The starting design is an 80-residue helical minibinder that lies against an Arf-GAP domain-containing protein from Bilateria, mainly through its fourth helix.

Target sequence: MSATARRKQEEKHLKLVRELGSRPHNRQCFECEQRGPTYIDITVGSFVCTSCSGILRGLNPPHRVKSISMTTFTEQEIEFLQSHGNEALLQLSRVEEGLQAEAIQPVFTM

Starting binder: PILEIIDKLKDSKDDKSVKELIKLLQKVTAEMIESGPTEELIEEAKELFIELGKQFKNMSKKDKRAAIRQLALFMIIINQ

Modelled complex:
């Protein structure tokens, strides 16, 4: 892949990430609800603020986080984020609340 | 030993018990990543999620988010 083609692809990926960040629920930090997330936790697919990104990096196991504006995302990471995000995480709270953790072997296949 | 710890914690239903359950989940998840998700580790995680589910309604928002993170990570691990 030429340097020009790589730059164009990276620009497309950055555009897609910014578009994902504009979706409902992704405009607030998943962890603290601060508006204007600046990072993505690519381990679980959440949009988060800078300070919560630091907390996530310190977890055990540590989460992998990327700055929305300062990093590049792979095609696989973008596909992951398209099917995850803050709304999907909030929907998991209904599973946990209803003791539906026994359904952890659901049709959650990719 | 995880089942004994869960048994002691489920009757407390206080903030400390919830945080301990979340810490146990983090430990089980870290072991799954390190050694692979064995059937024993999967069952331990399921028992922890069941107990947290019983307490979920009364948990703080911060603790709810921690439990949801662990559930999301668990789902990702077992669906690989």
């Amino acid at each position: 892949m030429s340097a020009t083609a790589r730059r164009k692809q990276e620009e497309k990926h950055l555009k897609l990430v910014r578009e994902l960040g504009s979706r409902p629920h992704n405009r607030q930090c998943f962890e603290c609800e601060q508006r204007g997330p600046t990072y993505i936790d690519i381990t679980v697919g959440s949009f988060v603020c800078t300070s919560c990104s630091g907390i996530l990096r310190g977890l055990n196991p540590p989460h992998r986080v990327k700055s929305i504006s300062m990093t590049t995302f792979t095609e696989q990471e973008i596909e992951f984020l398209q099917s995850h995000g803050n709304e999907a995480l909030l929907q998991l709270s209904r599973v946990e609340e209803g003791l539906q953790a026994e359904a952890i072997q659901p049709v959650f296949t990719m | 030993p995880i089942l004994e710890i869960i048994d002691k914690l489920k009757d407390s239903k206080d903030d400390k018990s919830v945080k301990e359950l979340i810490k146990l989940l983090q430990k089980v998840t870290a072991e799954m990543i390190e050694s692979g998700p064995t059937e024993e580790l999967i069952e331990e995680a399921k028992e922890l999620f069941i107990e947290l589910g019983k307490q979920f309604k009364n948990m703080s928002k911060k603790d709810k988010r921690a439990a949801i993170r662990q559930l999301a990570l668990f789902m990702i691990i077992i669906n690989q």

On helix 4, binder Lys61 and Arg65 form salt bridges with target Glu33, and binder Arg69 pairs with target Glu31. Binder Ile68, Leu71, Ala72, Met75 and Ile76 meet a largely hydrophobic surface that includes target Phe30, Val44, Phe80, Leu89, Leu92 and Phe108. Helix 2 rests against target Pro61, while helix 3 reaches target Ser93, Glu96 and Ile104. All structures and effects described here come from computation, not from experiments. Each variant is compared with the parent sequence, meaning the best design up to that point.

The first variant combines Lys46Met, Arg69Glu and Leu71Tyr, and is predicted to bind far more weakly. In the parent, binder Lys46 touches target Ile104, and binder Leu71 lies against target Leu92 and Glu96. Arg69Glu puts an acid where the binder paired with target Glu31, so repulsion is a plausible cause. However, the variant cannot be placed reliably on the target, and the three effects cannot be separated.

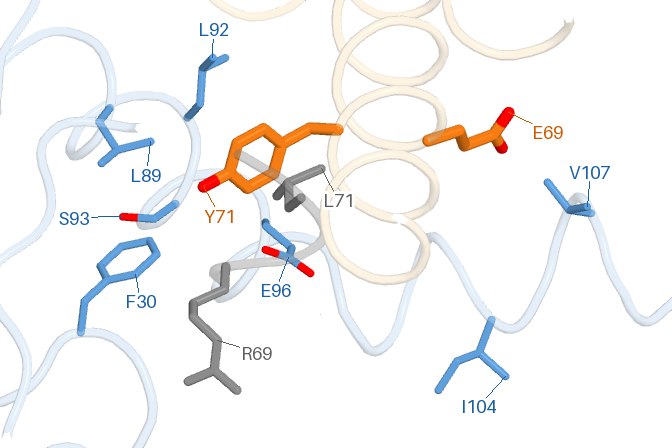
Leu71Tyr and Arg69Glu, with old side chains in gray, new ones in orange and target residues, including Phe30, Leu92 and Glu96, in blue. Dashes in these pictures mark polar contacts in a single prediction; only those that persist from model to model count as bonds in the text.

With Arg65Trp, Met75Phe and Ile76Phe, predicted affinity falls sharply. Tryptophan cannot reproduce the salt bridge from binder Arg65 to target Glu33, and the phenylalanines add bulk where the binder met target Phe108 and Phe80. Three large rings on one helix face may be too much, although there is no trustworthy model of this complex to confirm it.

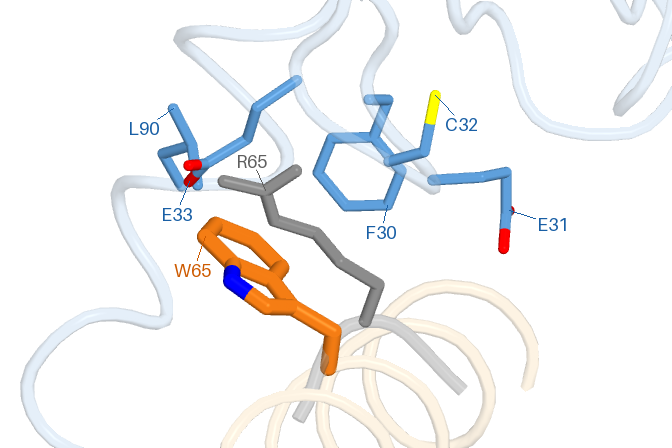
Arg65Trp beside target Phe30, Glu31, Glu33 and Leu90.

Leu73Phe, on helix 4, is predicted to improve binding. The leucine only grazes target Thr43, Val44, Pro61 and His63, whereas the phenylalanine settles against them, probably because its broad ring spans a gap that leucine leaves open. Binder Arg69 also reaches target His63, while some contacts with target Glu96 and Phe108 are lost. Phe73 is carried forward.

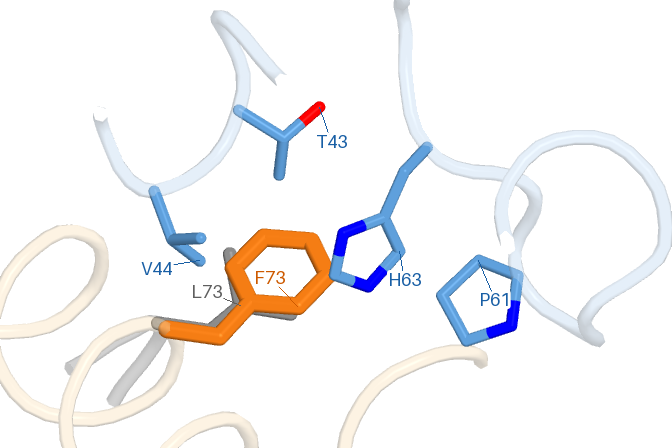
Leu73Phe among target Thr43, Val44, Pro61 and His63.

Next come Ile33Met, Phe49Leu, Leu71Lys and Met75Ile, and predicted affinity rises. The binder shifts on the target. Its Leu71 lay against target Leu92 and Phe108; the lysine instead donates a hydrogen bond to the Leu92 backbone and contacts target Leu99. Binder Ile75 now covers target Leu92 and Phe108, where Met75 had no stable partner in the parent. Binder positions 33 and 49 make only light contact afterward. The helix 4 pair therefore looks the likelier cause, but no substitution is isolated, and all four enter the parent sequence.

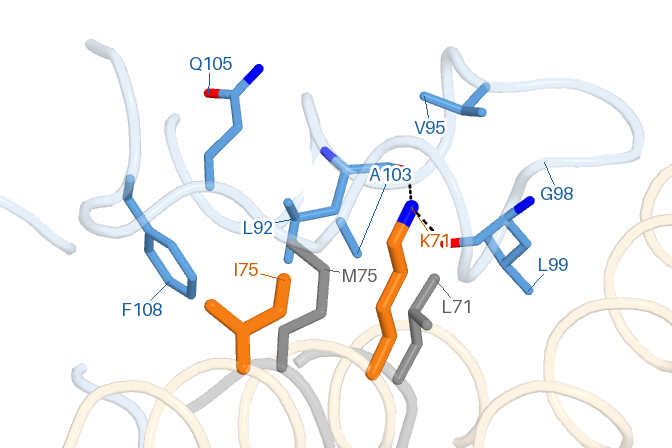
Leu71Lys and Met75Ile near target Leu92, Leu99 and Phe108.

Phe73Asp is predicted to impair binding severely. The aspartate keeps none of the ring's contacts with target Thr43, Val44, Pro61 and His63. The binder also shifts, and its Ile75 leaves target Leu92. A short, charged side chain is costly to take out of water and probably cannot cover this patch.

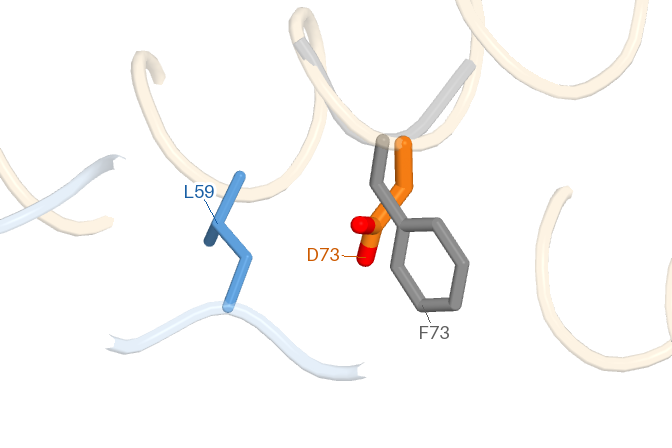
Phe73Asp near target Leu59, with the old binder laid onto the new pose.

A variant carrying Phe56Leu, Phe73Leu and Ile76Gly is predicted to bind much more weakly. Each side chain shrinks: binder position 56 loosens its contact with target Ser93, position 73 retains only target Pro61, and position 76 gives up target Val44 and Phe80. The loss of buried hydrophobic surface is a likely explanation, and glycine may also destabilize helix 4.

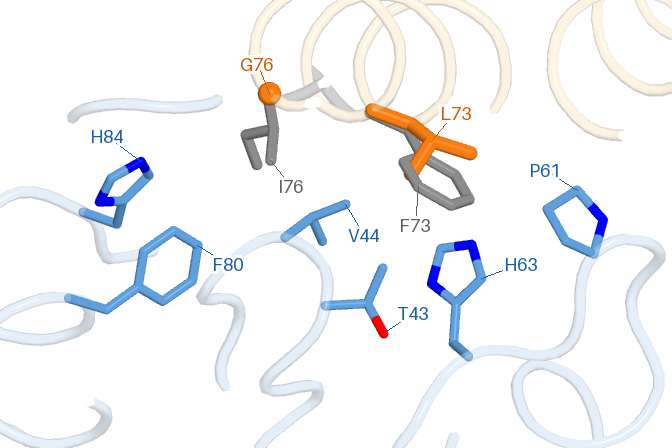
Phe73Leu and Ile76Gly with target Thr43, Val44, Pro61, His63 and Phe80.

Thr29Leu, on helix 2, leaves predicted affinity about the same. Leucine touches target Pro61 less than threonine does. Binder Gln26 gains a hydrogen bond to the backbone of target Asn60, while binder Arg69 trades contact with target Val44 and Leu59 for closer contact with Glu31. Gains and losses may cancel, and the parent sequence stays as it is.

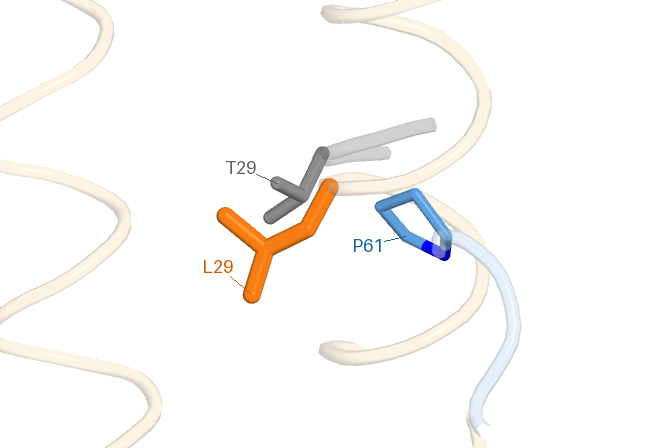
Thr29Leu next to target Pro61.

Ala72Pro, Ile75Glu and Ile76Val together bring a large fall in predicted affinity. In the parent, these binder positions cover target Val44, Phe80, Leu92 and Phe108. In the variant, none holds a lasting contact, and the binder sits differently. Proline probably distorts the helix, and glutamate is a poor match for a hydrophobic surface, so little can be concluded about the milder valine substitution.

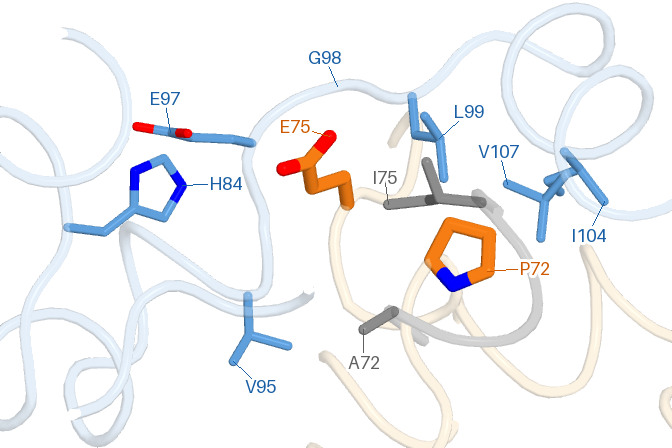
Ala72Pro and Ile75Glu near target Val95, Leu99 and Ile104, with the old binder superimposed on the new pose.

The combination of Lys46Glu, Arg65Lys, Lys71Leu and Ile76Thr is predicted to impair binding greatly. Binder Lys65 preserves the links to target Phe30 and Glu33, and binder Glu46 still reaches target Ile104. The clearer losses are at binder position 71, where leucine cannot make the side-chain hydrogen bond to the backbone of target Leu92, and at 76, where the smaller, more polar threonine leaves target Val44 and only brushes Phe80. Either could contribute, as could the accompanying shift of the binder.

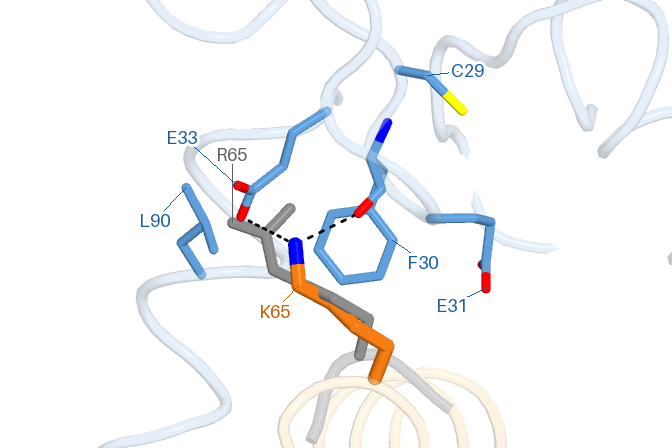
Arg65Lys beside target Phe30, Glu33 and Leu90.

Predicted affinity falls with Ala30Ser, Lys46Glu and Ile75Lys. Binder Ser30 exchanges contact with target Pro61 for a hydrogen bond to Asn60, and binder Glu46 loses target Ile104. Binder Lys75 still touches target Leu92 but no longer Phe108, which suggests that a flexible, charged chain replaces isoleucine only in part.

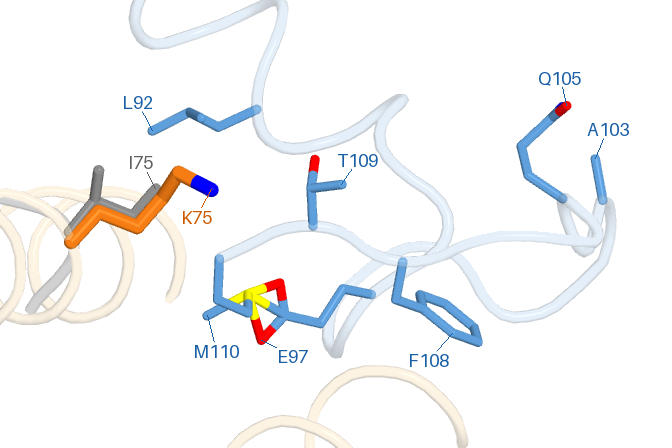
Ile75Lys with target Leu92, Phe108 and Met110.

Ala30Asn, Lys46Gln and Ile75Phe change the same positions, and the variant is predicted to bind more weakly. Binder Asn30 contacts target Asn60 and Pro61, but binder Gln46 has no consistent partner. Binder Phe75 keeps target Phe108 and loses Leu92. Shape may thus matter at position 75 as well as hydrophobicity, though the other substitutions cloud the comparison.

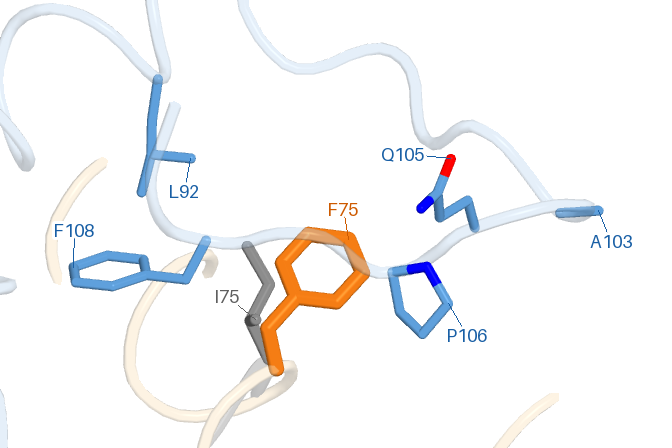
Ile75Phe with target Leu92, Pro106 and Phe108.

The set Ala45Gln, Ile76Ser and Asn79Thr is predicted to impair binding. Binder position 45 stays out of contact. The small, polar serine loses target Val44 and Phe80, and the threonine loses asparagine's hydrogen bond to the backbone of target Pro106. Both changes plausibly loosen the end of helix 4.

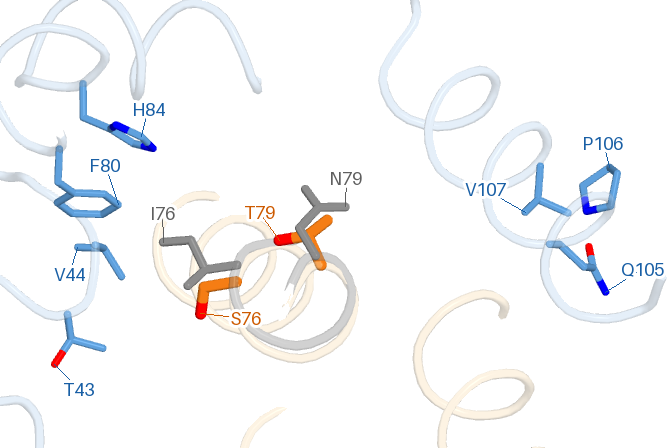
Ile76Ser and Asn79Thr near target Val44, Phe80 and Pro106.

Ala45Gly makes no appreciable difference to predicted binding. Neither residue at this helix 3 position engages the target, which probably explains the tolerance despite glycine's lower preference for helices.

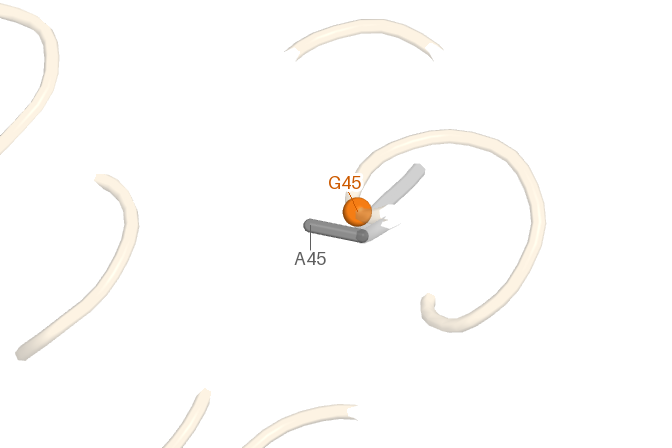
Ala45Gly, with no target residue close enough to draw.

With Pro1Ser, predicted affinity is essentially unchanged. The binder's first residue lies in a loop and has no stable target contact in either form.

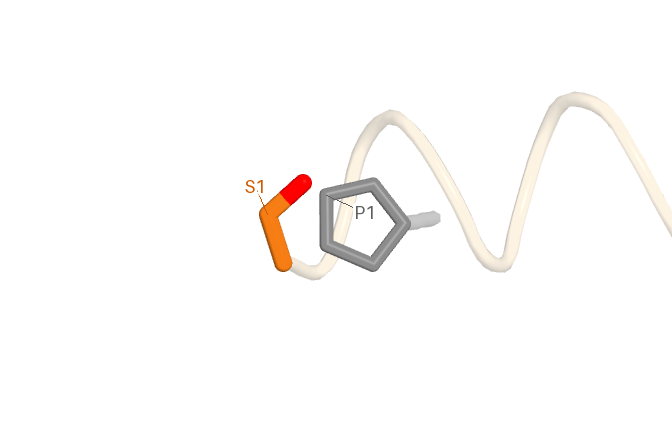
Pro1Ser, with no target residue near enough to show.

The Ile50Asn variant is predicted to bind about as tightly as the parent. The isoleucine on helix 3 has no regular partner, and asparagine only skims target Gln100, Ala101 and Glu102. This looks like a rim position, where a polar group can remain in water.

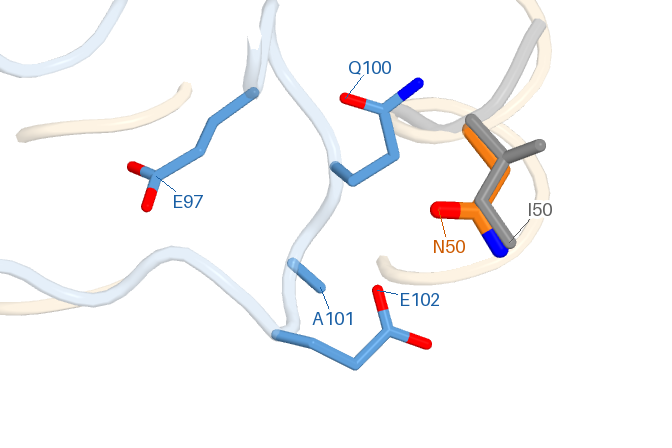
Ile50Asn near target Gln100, Ala101 and Glu102.

Arg65His also leaves predicted binding roughly level. Histidine keeps the hydrogen bond to the backbone of target Phe30 and still lies against Phe30 and Glu33, but loses the salt bridge and the contact with target Leu90. That salt bridge appears dispensable when the other interactions survive. None of these neutral variants replaces the parent sequence.

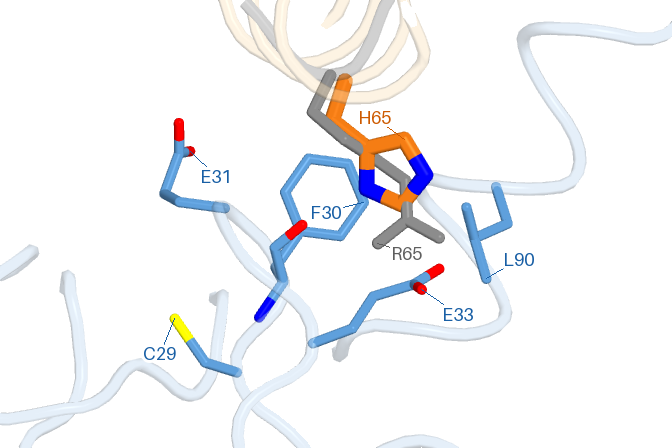
Arg65His beside target Phe30, Glu33 and Leu90.

A variant with Thr29Leu, Gln55Ala and Asn58Phe is predicted to bind more tightly. As before, binder Leu29 only lightly touches target Pro61, and binder Gln26 gains its hydrogen bond to target Asn60. Binder Lys46 picks up target Ala101, while binder Phe73 loses target His63. Since Thr29Leu alone is neutral, the helix 3 substitutions presumably contribute, but neither makes a sustained target contact, so the contacts do not explain the gain. All three are kept.

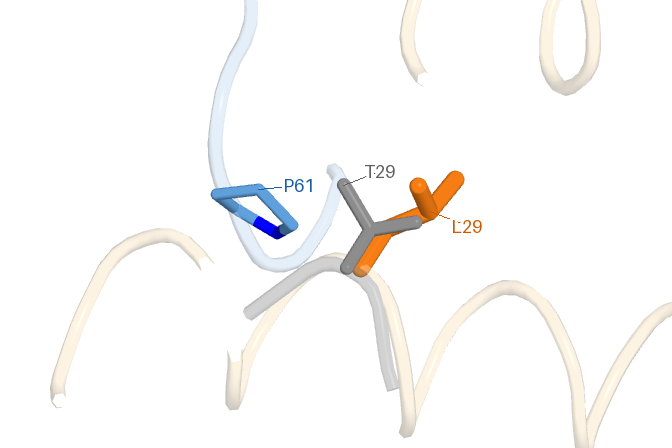
Thr29Leu alongside target Pro61.

This variant is the best overall and is predicted to bind far more tightly than the starting design, with a confidently modelled interface. It carries Thr29Leu, Ile33Met, Phe49Leu, Gln55Ala, Asn58Phe, Leu71Lys, Leu73Phe and Met75Ile.

Final binder: PILEIIDKLKDSKDDKSVKELIKLLQKVLAEMMESGPTEELIEEAKELLIELGKAFKFMSKKDKRAAIRQKAFFIIIINQ

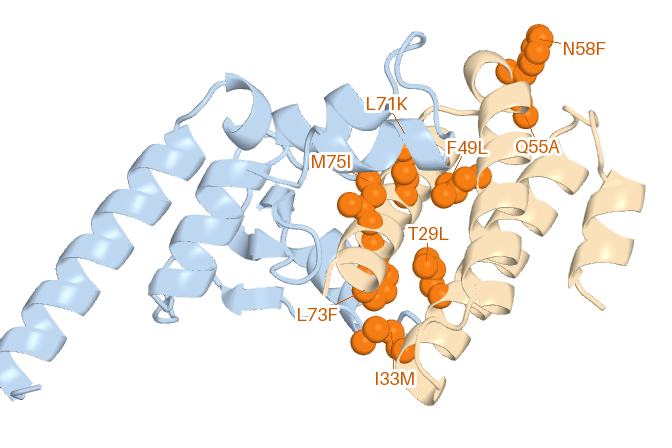
The final complex, with the target in pale blue, the binder in pale orange and side chains that differ from the start as orange spheres.

For this target, the predictions favor an intact helix 4 with a closely fitted hydrophobic face. The firmest evidence is for phenylalanine at binder position 73, against target Thr43, Val44 and Pro61, where it outperforms both leucine and aspartate. Around it, the best design uses Ile68 against target Phe30 and Leu89, a small Ala72 against target Val44, Ile75 across target Leu92 and Phe108, and Ile76 against target Val44 and Phe80. Position 68 is never varied, and the preferences at 72, 75 and 76 rest on combined substitutions.

Polar contacts frame this face: binder Lys61 and Arg69 pair with target Glu33 and Glu31, binder Lys71 donates hydrogen bonds to the target backbone, and either arginine or histidine at binder position 65 engages target Phe30. Binder positions 1, 45 and 50 tolerate the single changes tried. The predictions argue against aspartate at 73 and, less directly, against acids at 69 or 75, proline within helix 4, lysine or an aromatic ring at 75, and small or polar residues at 76.